# Antibody replacements against a VapC toxin

The target is a VapC family toxin from a type II toxin-antitoxin system of *Candidatus* Planktophila versatilis.

Target sequence: MLLDSSVLIAILNPEDKHHQIAVDSFSESHRYQFSALSITEVLPAAFKAGTSQAVMGKLLQIATEIIALDSQIAELAASIRVSQGLKTPDAIISASATQTKAQLWTLDAKLAKAHKGARLLA

The site spans helices bearing V23 and Q61, a loop bearing F26 and E28, and neighbouring strands.

Starting antibody Fv: VH: QVQLQQSAAELARPGASVKMSCKASGYTYTGLGTHWVKQRPGQGLEWIGYIIFKDGKTEYNQNFKDKTTLTADKSSSTAYMQLNSLTSEDSAVYYCARRYFPFPFAYWGQGTLVTVSA VL: DIVLTQSPASLAVSLGQRATISCRASESLLRNGVNTVNWFQQTPGQPPKLLIYGTSALQSGVPARFSGSGSGTDFSLNIHPMEEDDTAMYFCQQKLGGRYTFGGGTKLEIK

This is the structural model for those sequences.
Amino acid sequence: MLLDSSVLIAILNPEDKHHQIAVDSFSESHRYQFSALSITEVLPAAFKAGTSQAVMGKLLQIATEIIALDSQIAELAASIRVSQGLKTPDAIISASATQTKAQLWTLDAKLAKAHKGARLLA
Amino acid sequence: QVQLQQSAAELARPGASVKMSCKASGYTYTGLGTHWVKQRPGQGLEWIGYIIFKDGKTEYNQNFKDKTTLTADKSSSTAYMQLNSLTSEDSAVYYCARRYFPFPFAYWGQGTLVTVSA
Amino acid sequence: DIVLTQSPASLAVSLGQRATISCRASESLLRNGVNTVNWFQQTPGQPPKLLIYGTSALQSGVPARFSGSGSGTDFSLNIHPMEEDDTAMYFCQQKLGGRYTFGGGTKLEIK
């Protein structure tokens, strides 16, 4: 599965209203991925709080793979922006899930609607 | 706070089987595995495998695939490990461990001592 | 399976000094930007205790004198300053592909 940043934020923050749903969806028998872009989206709050090392450590425990933005994913994301009207971050995440043939998990209803076969956790 | 309570020490003869338990109390994520780890006296740690309460899926270290059987009772939050065809090499402490998501092995049982002697 | 080789096997360190324990993997643990080395402490007669996860992140309740670092094949655990309570066995662990292996352990004691 490829996890959207919204799912990662929910997992990492026990105070998040979707924390329990996100954690309960996880199974240790499955492999999880996320885009390197999600690090850019998740870590700013951790840098402000002085907790970036701890948060990065948790991200490394969640993922079996972090998917880089290469030229193939970037080209596909550009196509998805046109065809689905997604903003660049969501298009990159959608393209990453498509390229790796992973099911996209998200808490964002717009992204789940735009990405065929996505799982909306809430 | 998760606590892992393991069953009592076992004394067994070569060729016999033993079955030990690991009961989780407190909060337990059913999608996380209960892992088993072997430690012979004065030696390091060996990962045996895990079983997941949610779906009963198992993963084994290949060195233990024919030695061990992992089972679970989701309703009682109890995992079991059976050791078969015991030899003196099976004399060890066996720990159960569980993750606190997303951390690795944050919770450990106190261990079950297995002694195999003729 | 990936073999983790710890060195030294035994280490004696004076109170207040620095202890360094090395863990070397038989192949790179870096997979698409992810390193998966964890560190455990085990005092005699007790189960192991998680110290470090994700190579360098401290587990809750672990003192700041513990630190971890490394990438690829070479990882280390540092303890500075060394205290009496740090006398224990230390193990590194990896989990690539959902398959776990431990290092052979390092016995750390006060000199």
């Amino acid at each position: 599965m490829l996890l959207d940043s919204s799912v990662l934020i929910a997992i990492l923050n026990p105070e998040d209203k979707h924390h329990q749903i996100a954690v309960d969806s996880f199974s240790e028998s499955h492999r999880y991925q996320f885009s390197a872009l999600s690090i850019t989206e998740v870590l700013p709050a951790a840098f402000k709080a002085g907790t970036s090392q701890a948060v990065m450590g948790k991200l490394l425990q969640i993922a079996t793979e972090i998917i880089a933005l290469d030229s193939q994913i970037a080209e596909l994301a550009a196509s998805i922006r046109v065809s689905q009207g997604l903003k660049t971050p969501d298009a990159i995440i959608s393209a990453s899930a498509t390229q790796t043939k992973a099911q996209l998990w998200t808490l964002d209803a717009k992204l789940a609607k735009a990405h065929k076969g996505a799982r909306l956790l809430a | 706070q998760v606590q892992l309570q393991q069953s009592a020490a076992e004394l067994a003869r070569p060729g016999a089987s033993v079955k030990m338990s690991c009961k989780a109390s407190g909060y337990t994520y059913t999608g996380l595995g209960t892992h088993w780890v072997k430690q012979r006296p004065g030696q390091g740690l060996e990962w045996i495998g895990y079983i997941i309460f949610k779906d009963g899926k198992t993963e084994y270290n290949q060195n233990f695939k024919d030695k061990t059987t992992l089972t679970a009772d989701k309703s009682s939050s109890t995992a079991y490990m059976q050791l078969n065809s015991l030899t003196s090499e099976d004399s060890a402490v066996y720990y159960c461990a569980r993750r606190y998501f997303p951390f690795p092995f944050a919770y450990w049982g106190q261990g079950t001592l297995v002694t195999v002697s003729a | 399976d990936i073999v983790l080789t710890q060195s030294p096997a035994s280490l004696a360190v004076s109170l207040g000094q620095r202890a360094t324990i090395s863990c070397r993997a038989s192949e790179s643990l870096l997979r698409n930007g992810v390193n998966t080395v964890n560190w455990f402490q085990q005092t005699p007669g007790q189960p192991p205790k998680l110290l470090i996860y994700g190579t360098s992140a401290l587990q809750s309740g672990v003192p700041a004198r513990f630190s971890g670092s490394g990438s690829g094949t070479d990882f280390s655990l540092n303890i500075h300053p060394m205290e009496e309570d740090d006398t224990a066995m230390y193990f590194c662990q990896q989990k690539l592909g959902g398959r776990y292996t431990f290092g052979g352990g390092t016995k750390l004691e006060i000199k």

H: and L: mark the antibody's heavy and light chains, each numbered sequentially; unprefixed residues are the target's. All structures and outcomes here are computed, not measured. Each variant is compared with the parent, the best design so far.

## Y to F at position H:29, G to A at H:31, V to I at L:34

How do these CDR-H1 and CDR-L1 replacements fare?

Prediction: Binding is weaker. H:F29 still meets V23, H:A31 adds contact with S27, and L:I34 adds T64. These contacts do not explain the decline.

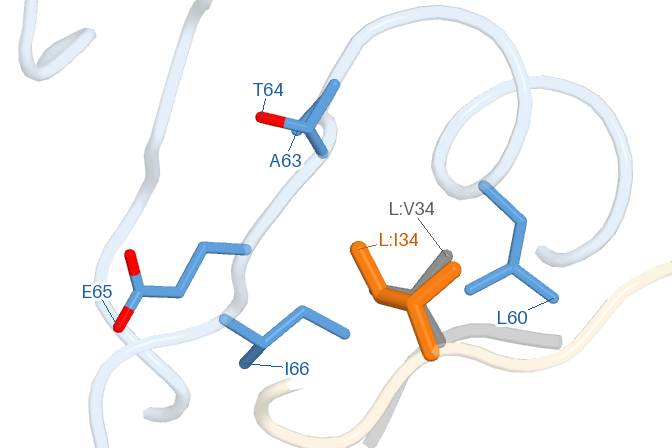
V to I at L:34 beside L60, T64, E65 and I66, with the old side chain gray, the new orange and the target blue. Only one of the repeated predictions is pictured each time, with dashes for its possible hydrogen bonds; the discussion ignores those that don't recur across predictions.

## P to K at position H:102, S to D at L:56, A to L at L:57

What follows from altering CDR-H3 and CDR-L2 together?

Prediction: Binding weakens. H:K102 trades K58 for F26, L:D56 loses the hydrogen bond to Q53, and L:L57 leans on Q53. Removing proline may loosen CDR-H3.

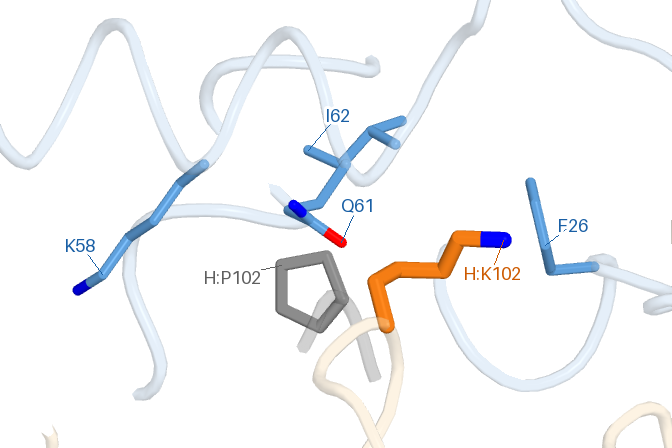
P to K at H:102, with F26, K58 and I62.

## F to Y at position H:103, Y to F at L:100

What if CDR-H3 gains a hydroxyl and CDR-L3 loses one?

Prediction: Binding is about the same. H:Y103 gains a hydrogen bond to K58 while L:F100 loses one to E28, so the effects may cancel.

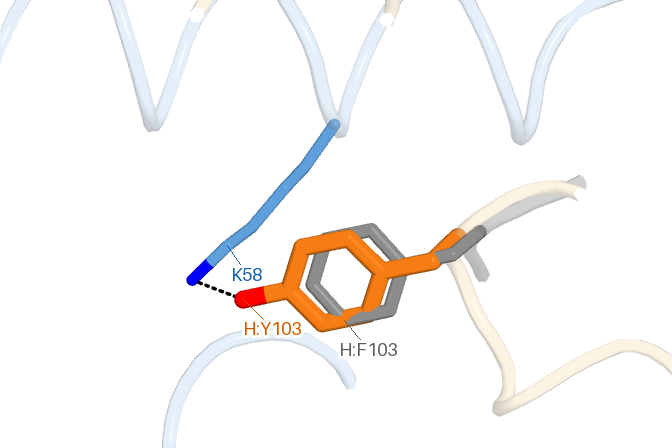
F to Y at H:103, with K58.

## G to N at position H:31, P to Y at H:104, G to L at L:54

How are larger residues received in CDR-H1, CDR-H3 and CDR-L2?

Prediction: The variant binds more weakly. H:N31 adds hydrogen bonds to the D24 and F26 backbone, and L:L54 meets A54 and G57. However, H:Y104 loses proline's contact with Q61, and hydrogen bonds from H:K54 and L:N32 disappear, perhaps outweighing the gains.

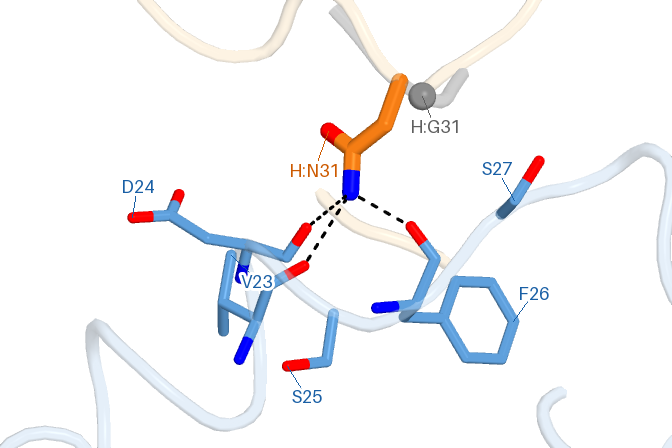
G to N at H:31, with D24 and F26.

## F to L at position H:101

What does an aliphatic side chain do here in CDR-H3?

Prediction: Binding is stronger, and this becomes the parent. Leucine covers the same greasy patch of I11, V23 and F26. It may fit more easily, though the contacts show no cause.

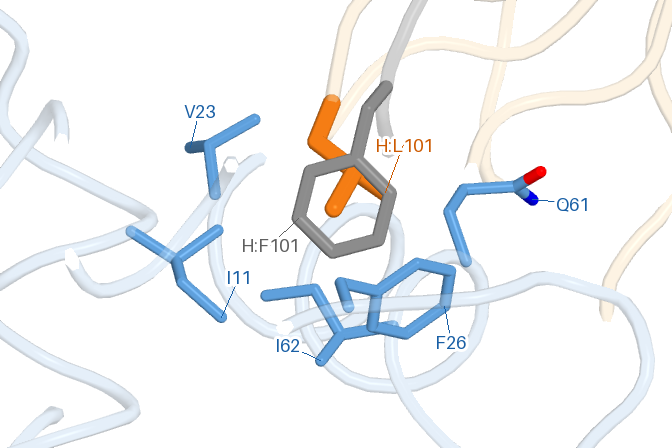
F to L at H:101, with I11, V23 and F26.

## G to D at position L:97

Does an acid in CDR-L3 matter?

Prediction: Binding hardly changes, and the parent stays. Neither residue makes steady contact with the target.

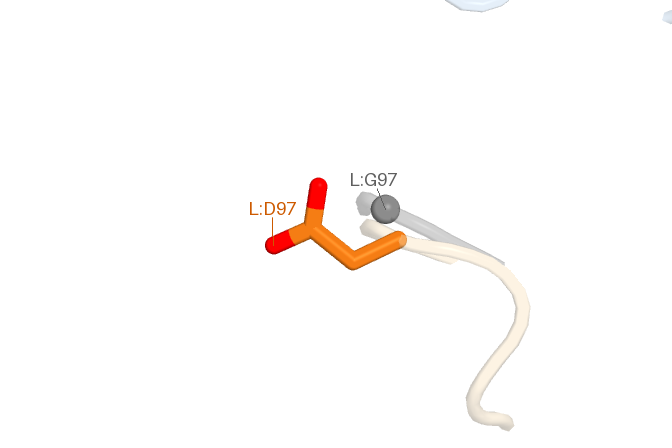
G to D at L:97, with no target residue near enough to draw.

## Y to R at position H:100, T to N at L:36

What comes of these polar replacements in CDR-H3 and CDR-L1?

Prediction: Binding strengthens, and both carry forward. Threonine only grazed L60 and Q61, whereas L:N36 hydrogen-bonds to Q61 and the L60 backbone. Its longer amide is the likelier contributor, since neither residue at H:100 holds the target, but neither replacement is tested alone.

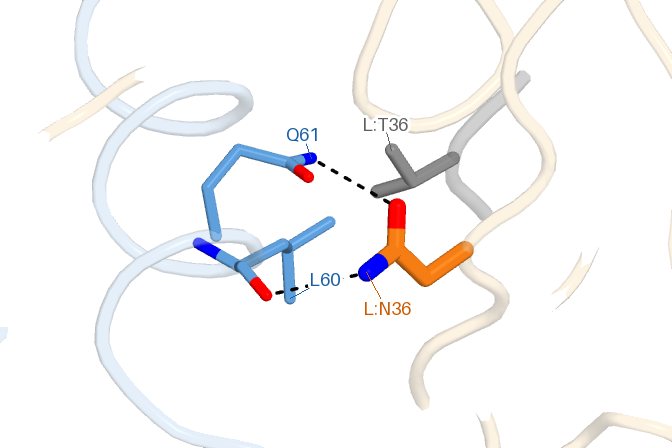
T to N at L:36, with L60 and Q61.

## L to F at position H:101, R to K at L:31, G to D at L:97

How do two earlier positions behave alongside a CDR-L1 replacement?

Prediction: Stronger binding makes this the new parent. H:F101 now also reaches I62, L:D97 forms a salt bridge with R31, and H:Y29 gains hydrogen bonds to the V23 and D24 backbone. L:K31, like the arginine before it, makes no steady contact. Earlier, leucine was favored and aspartate neutral, so context probably matters.

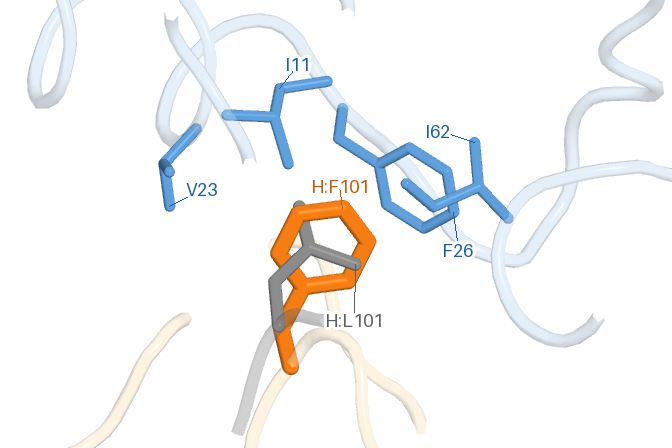
L to F at H:101, with I11, V23, F26 and I62.

## Y to F at position H:50, G to L at L:54, D to V at L:97

What happens with greasier CDR-H2, CDR-L2 and CDR-L3 loops?

Prediction: Binding is far weaker. H:F50 settles against E28 and L:L54 against G57, but L:V97 cannot form the R31 salt bridge. Lost charge pairing and crowding at L:54 are both plausible causes.

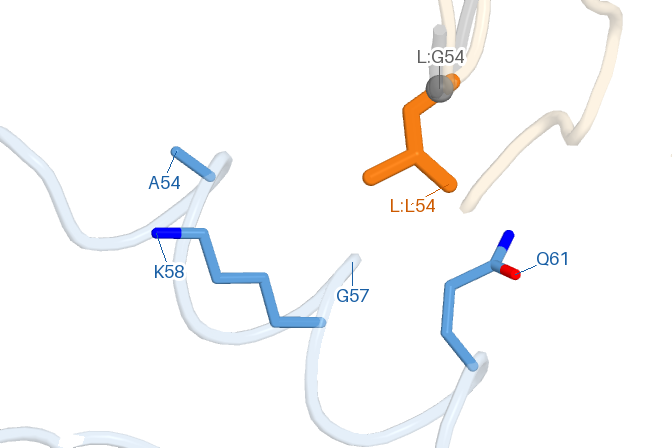
G to L at L:54 near G57 and Q61, with the old binder laid onto the new pose.

## Y to F at position H:29, R to K at H:99, N to S at L:36

Are related side chains interchangeable in CDR-H1, CDR-H3 and CDR-L1?

Prediction: Weaker binding results. H:F29 lacks the hydroxyl that bonded to the target backbone. H:K99 keeps the E28 salt bridge but loses the Q61 backbone, and L:S36 loses its Q61 hydrogen bond. Any of these losses could contribute.

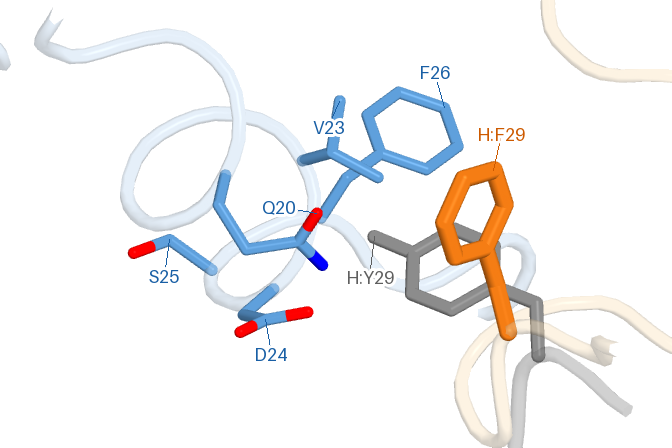
Y to F at H:29, with V23, D24 and F26.

## F to Y at position H:101, N to L at L:36, Y to F at L:53

What does redistributing polarity across CDR-H3, CDR-L1 and the framework do?

Prediction: Binding becomes much weaker. H:Y101 and L:F53 keep their neighbours, while L:L36 touches Q61 without hydrogen-bonding. That loss, or a hydroxyl in the greasy patch, may be costly.

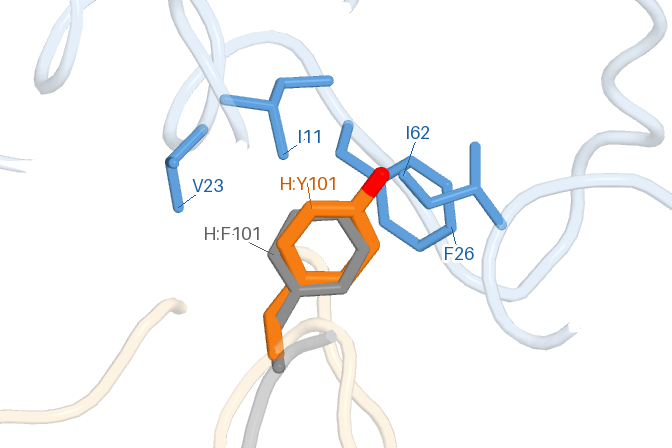
F to Y at H:101, with I11, V23, F26 and I62.

## Y to R at position H:27, L to S at H:32, G to D at L:33

How do more polar CDR-H1 and CDR-L1 loops compare?

Prediction: They give weaker binding. H:R27 gains a hydrogen bond to Q20, but H:S32 gives up leucine's hydrophobic contact with F26, possibly the greater effect. L:D33 stays peripheral, and L:K31 lies near the like-charged R31.

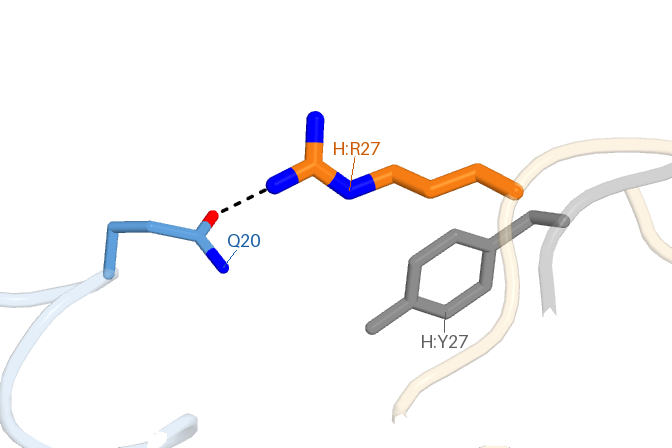
Y to R at H:27, with Q20.

## D to Y at position H:55

What does a ring do in CDR-H2?

Prediction: Binding is essentially unchanged, and the parent stays. Both residues merely brush S27. H:Y29 loses hydrogen bonds to V23 and D24 here too, so that loss alone need not be harmful.

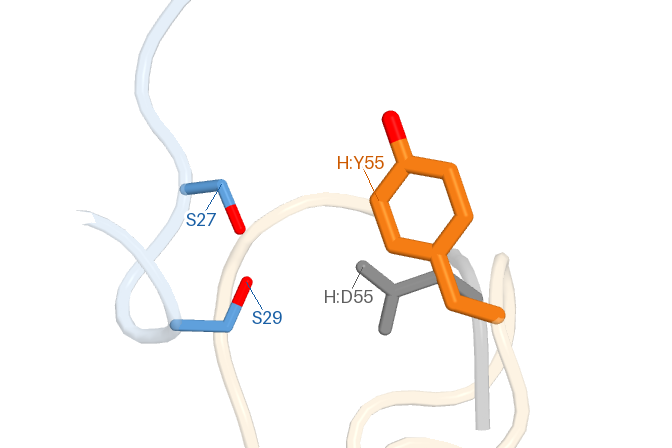
D to Y at H:55, with S27 and S29.

## Y to Q at position L:53

Can an amide stand in for this framework ring?

Prediction: Binding is far weaker. Tyrosine lies across G57, K58 and Q61, whereas glutamine only skims K58. The broad ring seems necessary to cover this helix face.

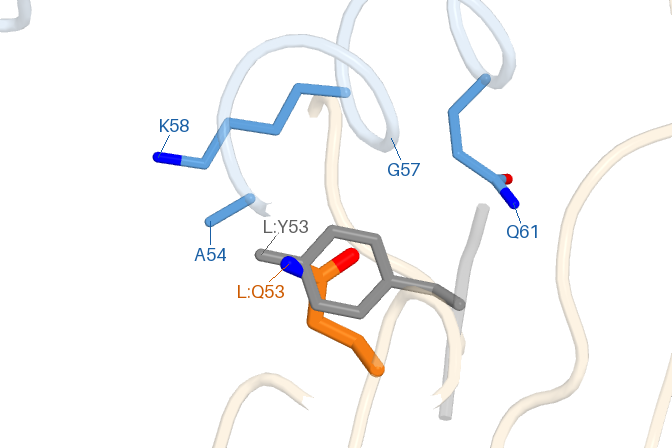
Y to Q at L:53, with G57, K58 and Q61.

## H to M at position H:35, R to F at H:99, N to S at L:36

What follows from these CDR-H1, CDR-H3 and CDR-L1 replacements?

Prediction: Much weaker binding follows. H:M35 loses the hydrogen bond to E28 and H:F99 the salt bridge, while L:S36 keeps Q61 but leaves L60. L:K95 now pairs with E28, apparently too little compensation for an acid with greasier surroundings.

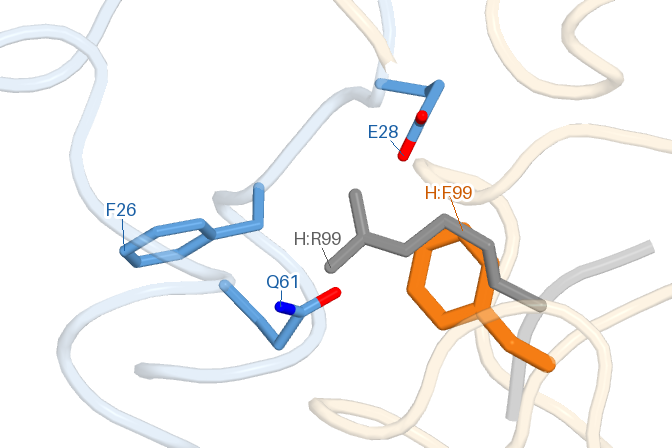
R to F at H:99, with F26, E28 and Q61.

## N to W at position L:38

How does a larger CDR-L1 side chain fare?

Prediction: Binding weakens sharply. Tryptophan retains a hydrogen bond to Q61 and also presses against it. Its bulk may strain the surrounding loops.

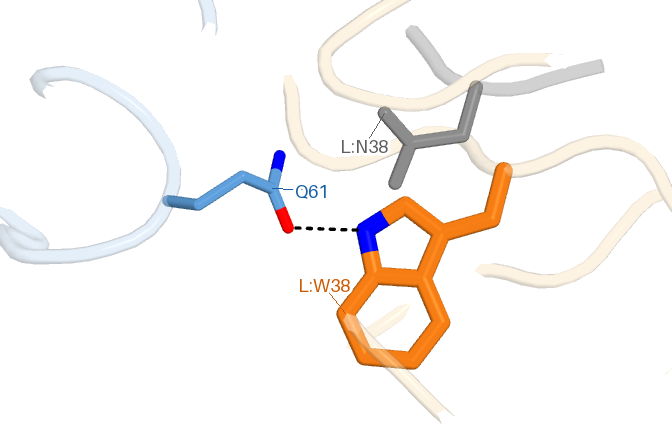
N to W at L:38, with Q61.

## N to S at position L:38

And a smaller one?

Prediction: This too binds far more weakly. Serine loses steady contact with Q61. Together, the two variants suggest that this position needs both asparagine's reach and its compactness.

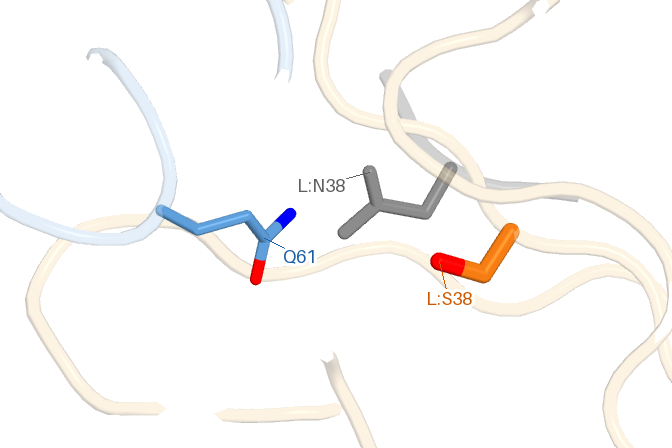
N to S at L:38, with Q61.

## The resulting design

The best design carries Y to R at position H:100, R to K at L:31, T to N at L:36 and G to D at L:97, with H:F101 restored. Its predicted binding is far stronger than the start's, and its modelled interface is confident.

Final sequence: VH: QVQLQQSAAELARPGASVKMSCKASGYTYTGLGTHWVKQRPGQGLEWIGYIIFKDGKTEYNQNFKDKTTLTADKSSSTAYMQLNSLTSEDSAVYYCARRRFPFPFAYWGQGTLVTVSA VL: DIVLTQSPASLAVSLGQRATISCRASESLLKNGVNNVNWFQQTPGQPPKLLIYGTSALQSGVPARFSGSGSGTDFSLNIHPMEEDDTAMYFCQQKLDGRYTFGGGTKLEIK

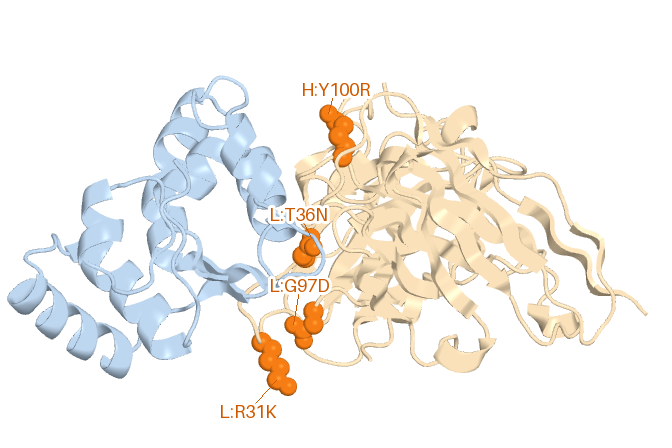
The final complex, target pale blue and binder pale orange, with side chains that differ from the start as orange spheres.

## What this target wants

Around Q61, the predictions favor compact amides at L:36 and L:38 and an aromatic ring at L:53. Single replacements give the firmest evidence: avoid tryptophan or serine at L:38 and glutamine at L:53.

The patch of I11, V23, F26 and I62 suits phenylalanine or leucine at H:101, depending on context, with H:L32 alongside. Combined replacements suggest keeping H:H35 and H:R99 as polar partners for E28, and an acid at L:97 facing R31. They also caution against removing the prolines at H:102 and H:104 or enlarging L:G54. Extra contacts alone do not ensure stronger predicted binding.